Researcher: A tryptophan in a loop stands out at this site on the target, an N-acetyltransferase. The binder is a 66-residue minibinder.

The target sequence: MGCVAEIRVRVDGDLGVCVELLRDVHEVAGYPVNWPADARKWLTPEDGLGCWVAVSDGRVVGHVALTVNGADGVSVERLFVDPKATRAGIGRQLLDHSVKTAAELDRKLSLEVVANRGAAERLYRRAGWLETGRTPIDWAGDQASELIHFEAPTERQGSPYPTKWAEDGIRTGQ

The starting design: MSEEERPTEEEFREAEHKVRPIAQYADNNGTPEEAAEKKRLLNRLLDLKAAGELTREDIEEIVEAA

Folding the sequences together gives this model.
Amino acid sequence: MGCVAEIRVRVDGDLGVCVELLRDVHEVAGYPVNWPADARKWLTPEDGLGCWVAVSDGRVVGHVALTVNGADGVSVERLFVDPKATRAGIGRQLLDHSVKTAAELDRKLSLEVVANRGAAERLYRRAGWLETGRTPIDWAGDQASELIHFEAPTERQGSPYPTKWAEDGIRTGQ
Amino acid sequence: MSEEERPTEEEFREAEHKVRPIAQYADNNGTPEEAAEKKRLLNRLLDLKAAGELTREDIEEIVEAA
């Protein structure tokens, strides 16, 4: 699988473009659920460990931040990709970068996403992230009633065979 | 820390399940300052747990502040 974008550290000059990108994502996919009062500050969380952008053809097409999740953990936050980008894999590149970065820090990587059957939820499941819980929420309006907690897989090579799926492998797409 | 002060794993998980959604709510609906405040409470809960220093009193104080 070839890389579709370069992942690099976000610099201050990127913030304006990142806010514009976030607005496009918000309009198309409803992320974030509520537009932040100060988008520039929102994109730079106080407990941030780093922020990165995905660049394709000289243009910022994606974003991710990593934040503290206790002494042992890191959370993926502020993950979004330009809805007009036609190439597959940018979201996966940002996730893979996050996994590598968390491993370099020797920390467990997790994230939370609204249970709206959207592109982000599908991305995490296809990337082999494991649902570890759900929490009821009431702030997402009609978009979702639950927040899904995911943890990154502990082995990047995956299981030799997906026994659980084999037993349930007749399940039709829904 | 005495055994009486040390929370069970279930008590810790219950506290996390109360505080984490509050931090997420603030992140999605509050100011950056409110979001940071609630995230600091969540991280304090997690840090005390990881250090083996979390007490039931800590849980009570953190959950009340959240």

Modeller: That is target W139, which meets the binder's helix 1. Helix 2 runs past the target's acidic E46 and D47. All structures and outcomes here are computed, and none is confirmed by experiment.

Researcher: Binder Q24, on helix 1, hydrogen-bonds to target E112 and rests against L147. Does Q24V make the binder stick better?

Modeller: No, predicted binding is far worse, and the mutant has no reliable placement. Valine is short and cannot form that hydrogen bond, which may leave E112 poorly partnered.

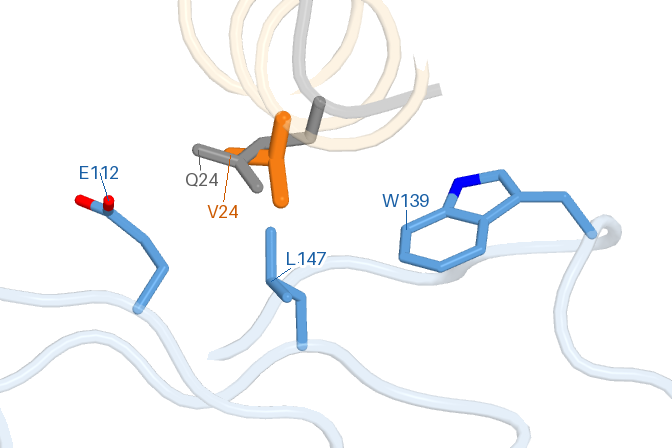
Q24V beside target E112, W139 and L147, with the old side chain gray, the new one orange and target residues blue. The close-ups each come from a single predicted structure, whose polar contacts are dashed; the text counts only contacts that most of the models share.

Researcher: On helix 2, binder R40 forms a salt bridge with target E46. Is the R40K mutant worse than the incumbent, our best design so far?

Modeller: No, they are predicted to be comparable, so R40 stays. Lysine makes no lasting target contact, which suggests this salt bridge contributes little.

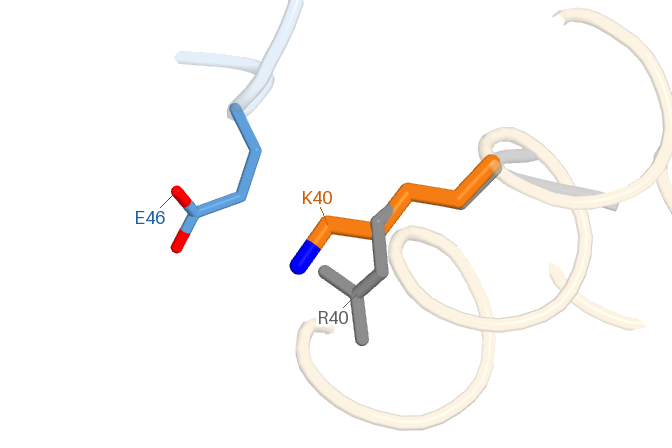
R40K beside target E46.

Researcher: Binder R20, on helix 1, hydrogen-bonds to target N69 and forms a salt bridge with E112. Any binding benefit from R20K?

Modeller: None, it is a predicted liability. Lysine keeps the salt bridge and touches target H149, but loses the bond to N69. Arginine's broader head probably serves both partners at once.

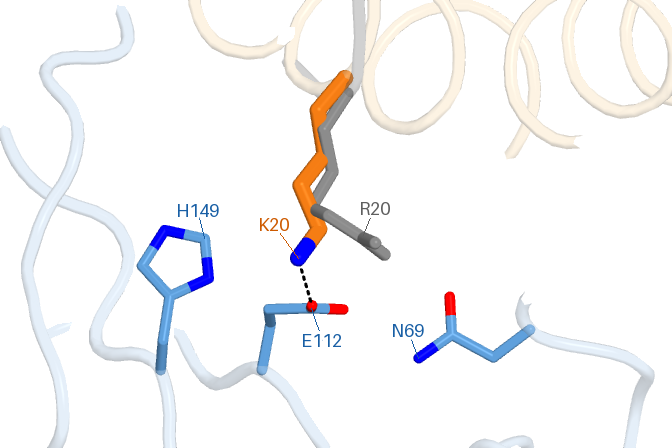
R20K with target N69, E112 and H149.

Researcher: Binder Y25, on helix 1, lies against target W139. What happens with Y25I?

Modeller: Modelled binding gets much weaker, with no convincing docked arrangement. Branched isoleucine probably cannot replace the broad aromatic surface that tyrosine offers the tryptophan.

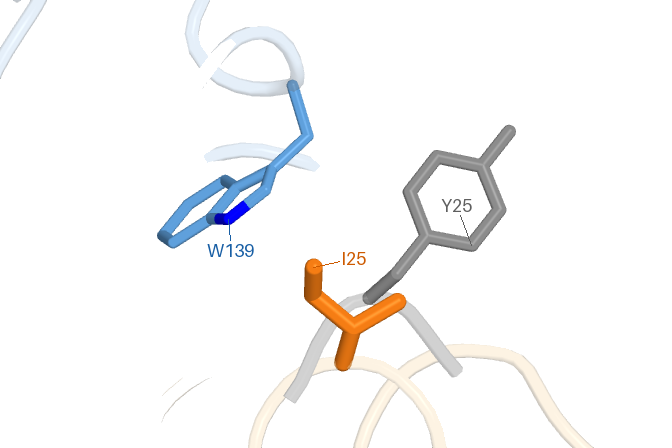
Y25I beside target W139.

Researcher: Binder N29, late in helix 1, hydrogen-bonds to target N34. Does N29D improve binding?

Modeller: No, the prediction is far worse, and the binder's position becomes uncertain. Aspartate is similar in size, but it cannot donate a hydrogen bond, and its charge may suit this acidic site poorly.

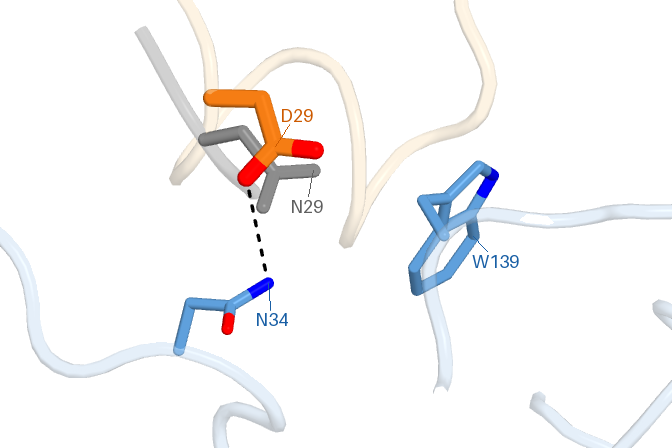
N29D with target N34 and W139.

Researcher: Back at binder Q24, which contacts target E112 and L147, is Q24I worse than the incumbent?

Modeller: Yes, far worse in the prediction, with no dependable pose. Isoleucine is larger than valine yet fails too, suggesting that hydrophobic bulk cannot replace a polar partner for E112.

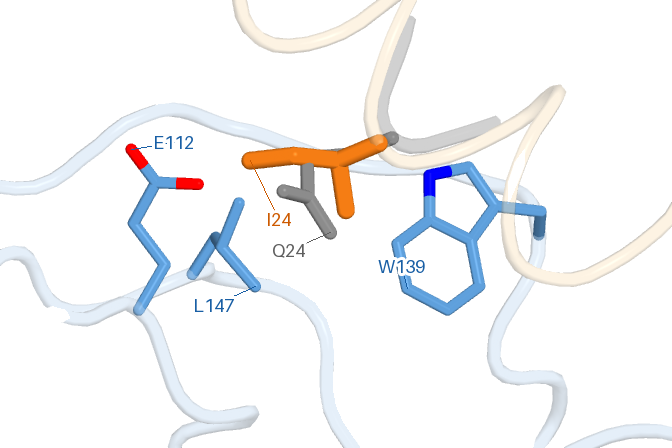
Q24I laid onto the earlier design's pose, with target E112, W139 and L147.

Researcher: Binder N43, on helix 2, hydrogen-bonds to target D47 and the backbone of G70. Any benefit from N43W?

Modeller: None, the predicted loss is large, and the complex is poorly defined. Tryptophan is probably too bulky to reproduce asparagine's close polar contacts.

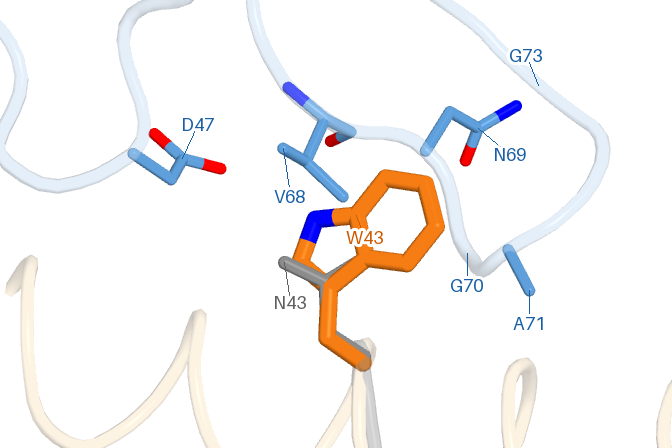
N43W laid onto the earlier design's pose, with target D47, N69 and G70.

Researcher: Binder K39 forms salt bridges with target D47 and E77, and hydrogen-bonds to T67 and the V68 backbone. Further along helix 2, L46 rests on target N69 and G70, while binder A50 grazes target A71 and D72. What happens with K39R, L46F and A50T together?

Modeller: Predicted binding falls steeply, and no trustworthy pose emerges. Every side chain grows, so crowding is plausible, but the blame cannot be assigned to any one mutation.

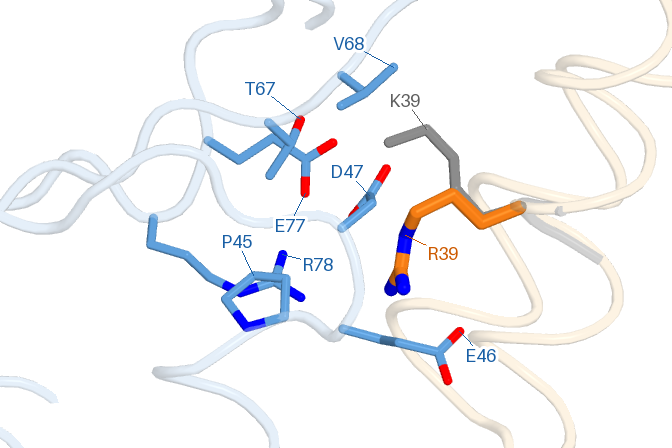
K39R laid onto the earlier design's pose, with target D47, T67, V68 and E77.

Researcher: Does N29H, replacing the binder's hydrogen-bond partner for target N34, make it stick better?

Modeller: No, computed binding is far worse, without a settled placement. Histidine can form hydrogen bonds, but its rigid ring may present them at unsuitable angles.

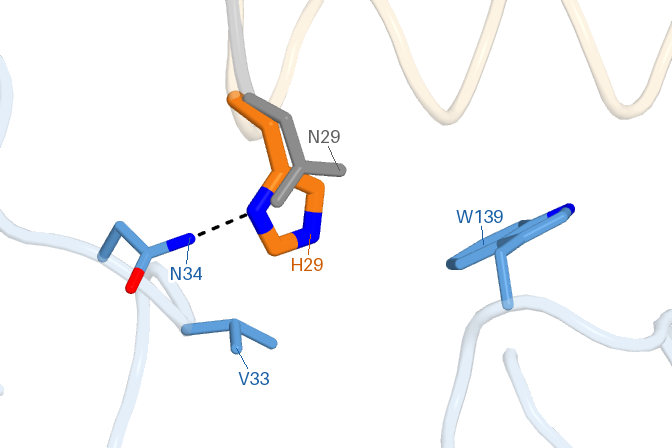
N29H with target V33, N34 and W139.

Researcher: N43M replaces the binder amide that bonds to target D47 and G70. Is this mutant worse than the incumbent?

Modeller: Yes, it is predicted to be much worse, and it docks unconvincingly. Even flexible methionine fails, so the missing hydrogen bonds probably matter as well as size.

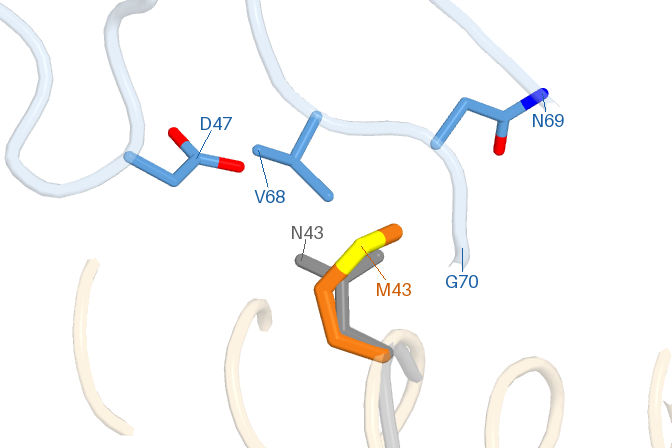
N43M laid onto the earlier design's pose, with target D47, V68, N69 and G70.

Researcher: Any benefit from N29E, again where the binder hydrogen-bonds to target N34?

Modeller: None, it is a severe predicted liability, leaving no reliable contacts to inspect. As with aspartate, negative charge may be unwelcome, though histidine's result suggests that charge is not the only constraint.

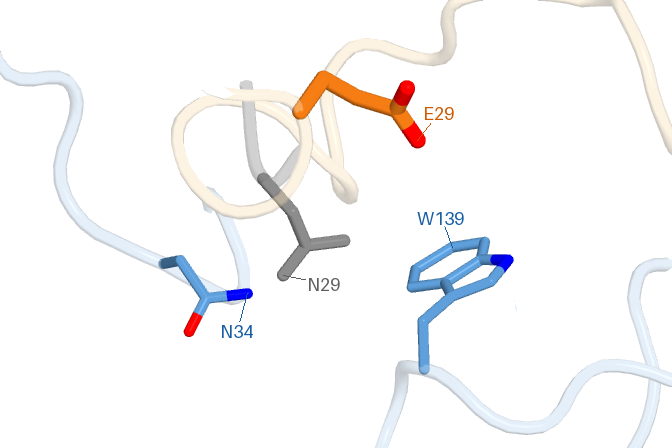
N29E with target N34 and W139.

Researcher: Binder N28, on helix 1, sits against target W139. What happens if we go with N28Q?

Modeller: Binding is predicted to weaken. Glutamine still touches W139, and binder D47 gains contact with target G70, so the contacts do not explain the loss.

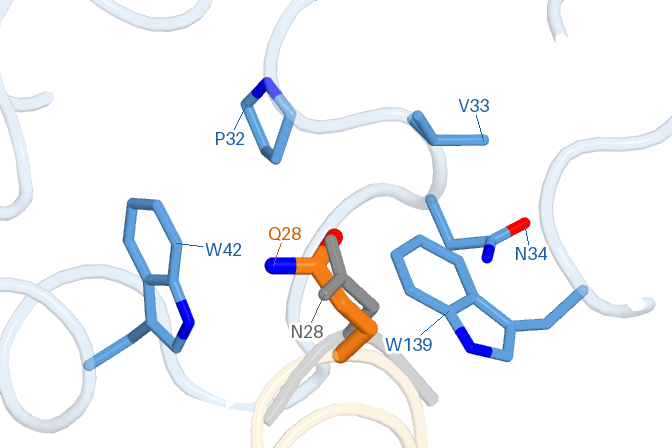
N28Q with target N34, W42 and W139.

Researcher: Binder P32, early in helix 2, leans on target K41. Does P32A make the binder stick better?

Modeller: Yes, predicted binding improves, and this mutant becomes the incumbent. Alanine also touches K41, so the contacts offer no clear reason. Removing proline's ring may let the helix settle more comfortably.

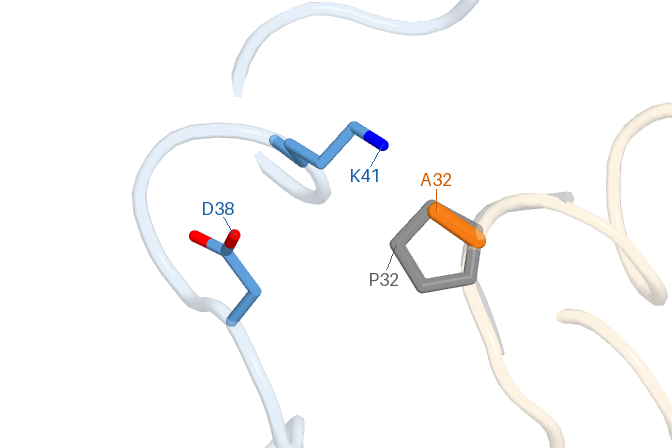
P32A with target D38 and K41.

Researcher: With A32 carried forward, R20L replaces the binder arginine that links target N69 and E112. Is it worse than the incumbent?

Modeller: Yes, far worse by prediction, with no clear binding position. Leucine offers neither charge nor hydrogen bonding. Given lysine's milder loss, both probably count here.

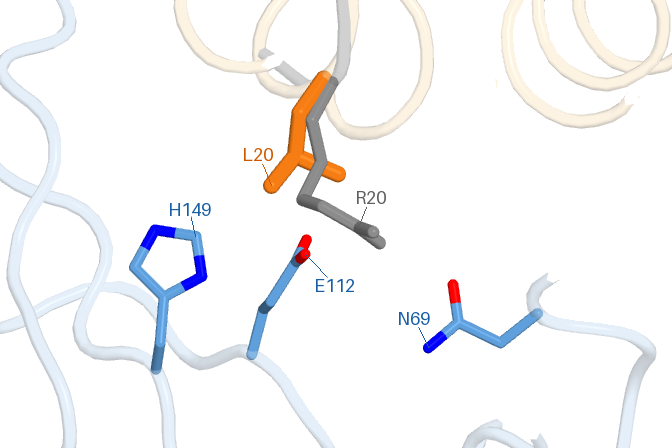
R20L laid onto the earlier design's pose, with target N69, E112 and H149.

Researcher: Binder P21, within helix 1, contacts target T135. Any benefit from P21S?

Modeller: Yes, a predicted benefit, and S21 joins A32 in the incumbent. Serine only brushes target P136, I137 and W139. The gain may instead come from the backbone, since proline interrupts a helix's hydrogen bonding.

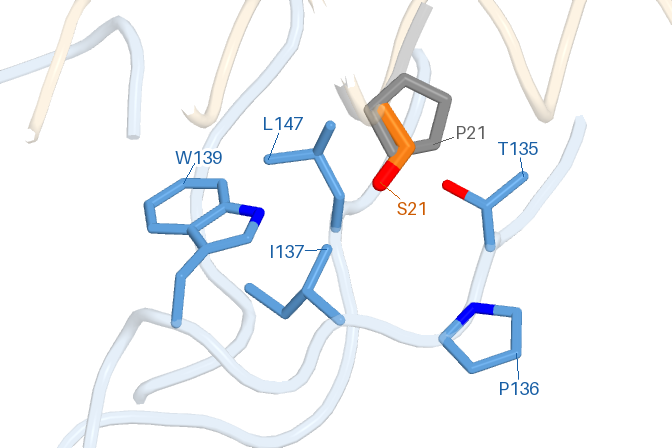
P21S with target T135, P136, I137 and W139.

Researcher: On helix 1, A23 has no steady target contact. Binder Q24 now touches target W139 and L147 while bonding to E112, and binder N29 bonds to target N34. What happens with A23Y, Q24R and N29Q together?

Modeller: Modelled binding improves, and all three enter the incumbent. Binder R24 forms salt bridges with target E77 and E112 and lies against L147, though it approaches the like-charged R78. Binder Q29 rests on target W139, and binder Y23 skims target E77. Elsewhere, binder N43 gains a hydrogen bond to target D47, as seen in the starting design, while binder K39 loses its bridge to target E77. Arginine's pairing with the acids is a plausible cause, but no mutant isolates it.

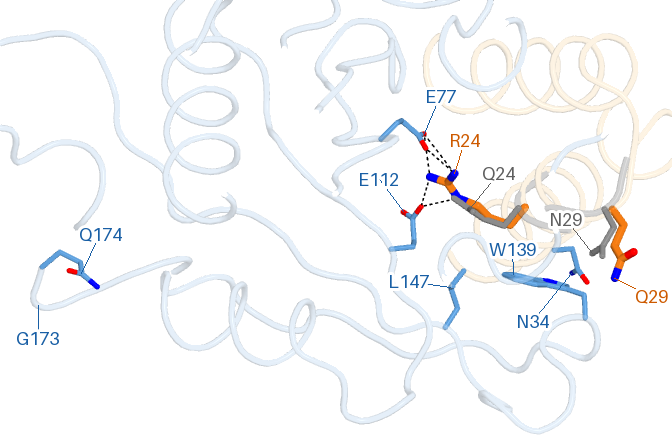
Q24R and N29Q with target N34, E77, E112, W139 and L147.

Researcher: On the same helix, H17 touches target T135, binder R24 bridges target E77 and E112, and binder Y25 meets target W139. Do H17T, R24M and Y25F together improve binding?

Modeller: No, predicted binding is far worse, with no credible pose. Losing the polar tip at position 24 would fit the valine and isoleucine results, but either of the other mutations could contribute.

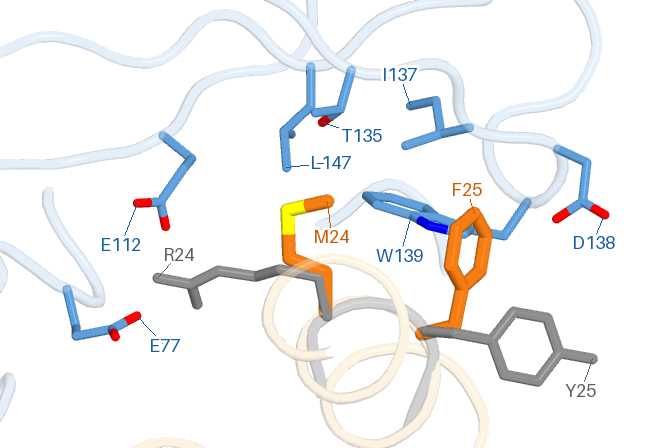
R24M and Y25F laid onto the earlier design's pose, with target E77, E112, W139 and L147.

Researcher: Binder N43 hydrogen-bonds to target D47 and the G70 backbone. Is N43Y worse than the incumbent?

Modeller: Yes, the computed result is far worse. Tyrosine bonds to target N69 and lies against N69 and G70, but the binder shifts. Its R20 loses the hydrogen bond to target N69, its L46 loses contact with that residue, and its D27 loses a hydrogen bond to target W42. Making room for the ring seems to disrupt both helices' contacts.

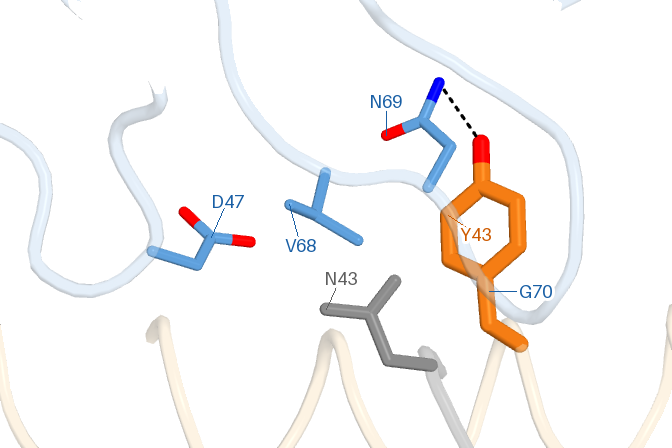
N43Y with target D47, V68, N69 and G70.

Researcher: Which design comes out best overall?

Modeller: The one carrying P21S, A23Y, Q24R, N29Q and P32A, which is predicted to bind far better than the start, with a confidently modelled interface.

Its sequence: MSEEERPTEEEFREAEHKVRSIYRYADNQGTAEEAAEKKRLLNRLLDLKAAGELTREDIEEIVEAA

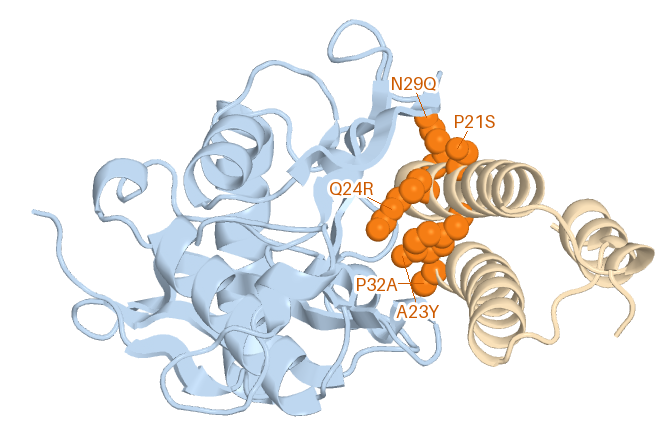
The whole final complex, with the target pale blue, the binder pale orange and side chains that differ from the start as orange spheres.

Researcher: What does this target want from a binder?

Modeller: On helix 1, the predictions favor long hydrogen-bond donors facing the target's acids: arginine at 20 for target E112 and N69, and arginine at 24 for target E77 and E112, although the latter's gain comes only in combination. Around target W139, they favor binder Y25, N28 and, within that same combination, Q29.

On helix 2, they favor a small amide at 43, bonding to target D47 and G70. Binder K39 and L46 are sensible to keep, though neither is changed alone, while position 40 tolerates lysine. Serine at 21 and alanine at 32 are preferred to proline.

The predictions argue against aliphatic replacements at binder positions 20, 24 and 25, a longer amide at 28, acids or histidine at 29, and large side chains at 43.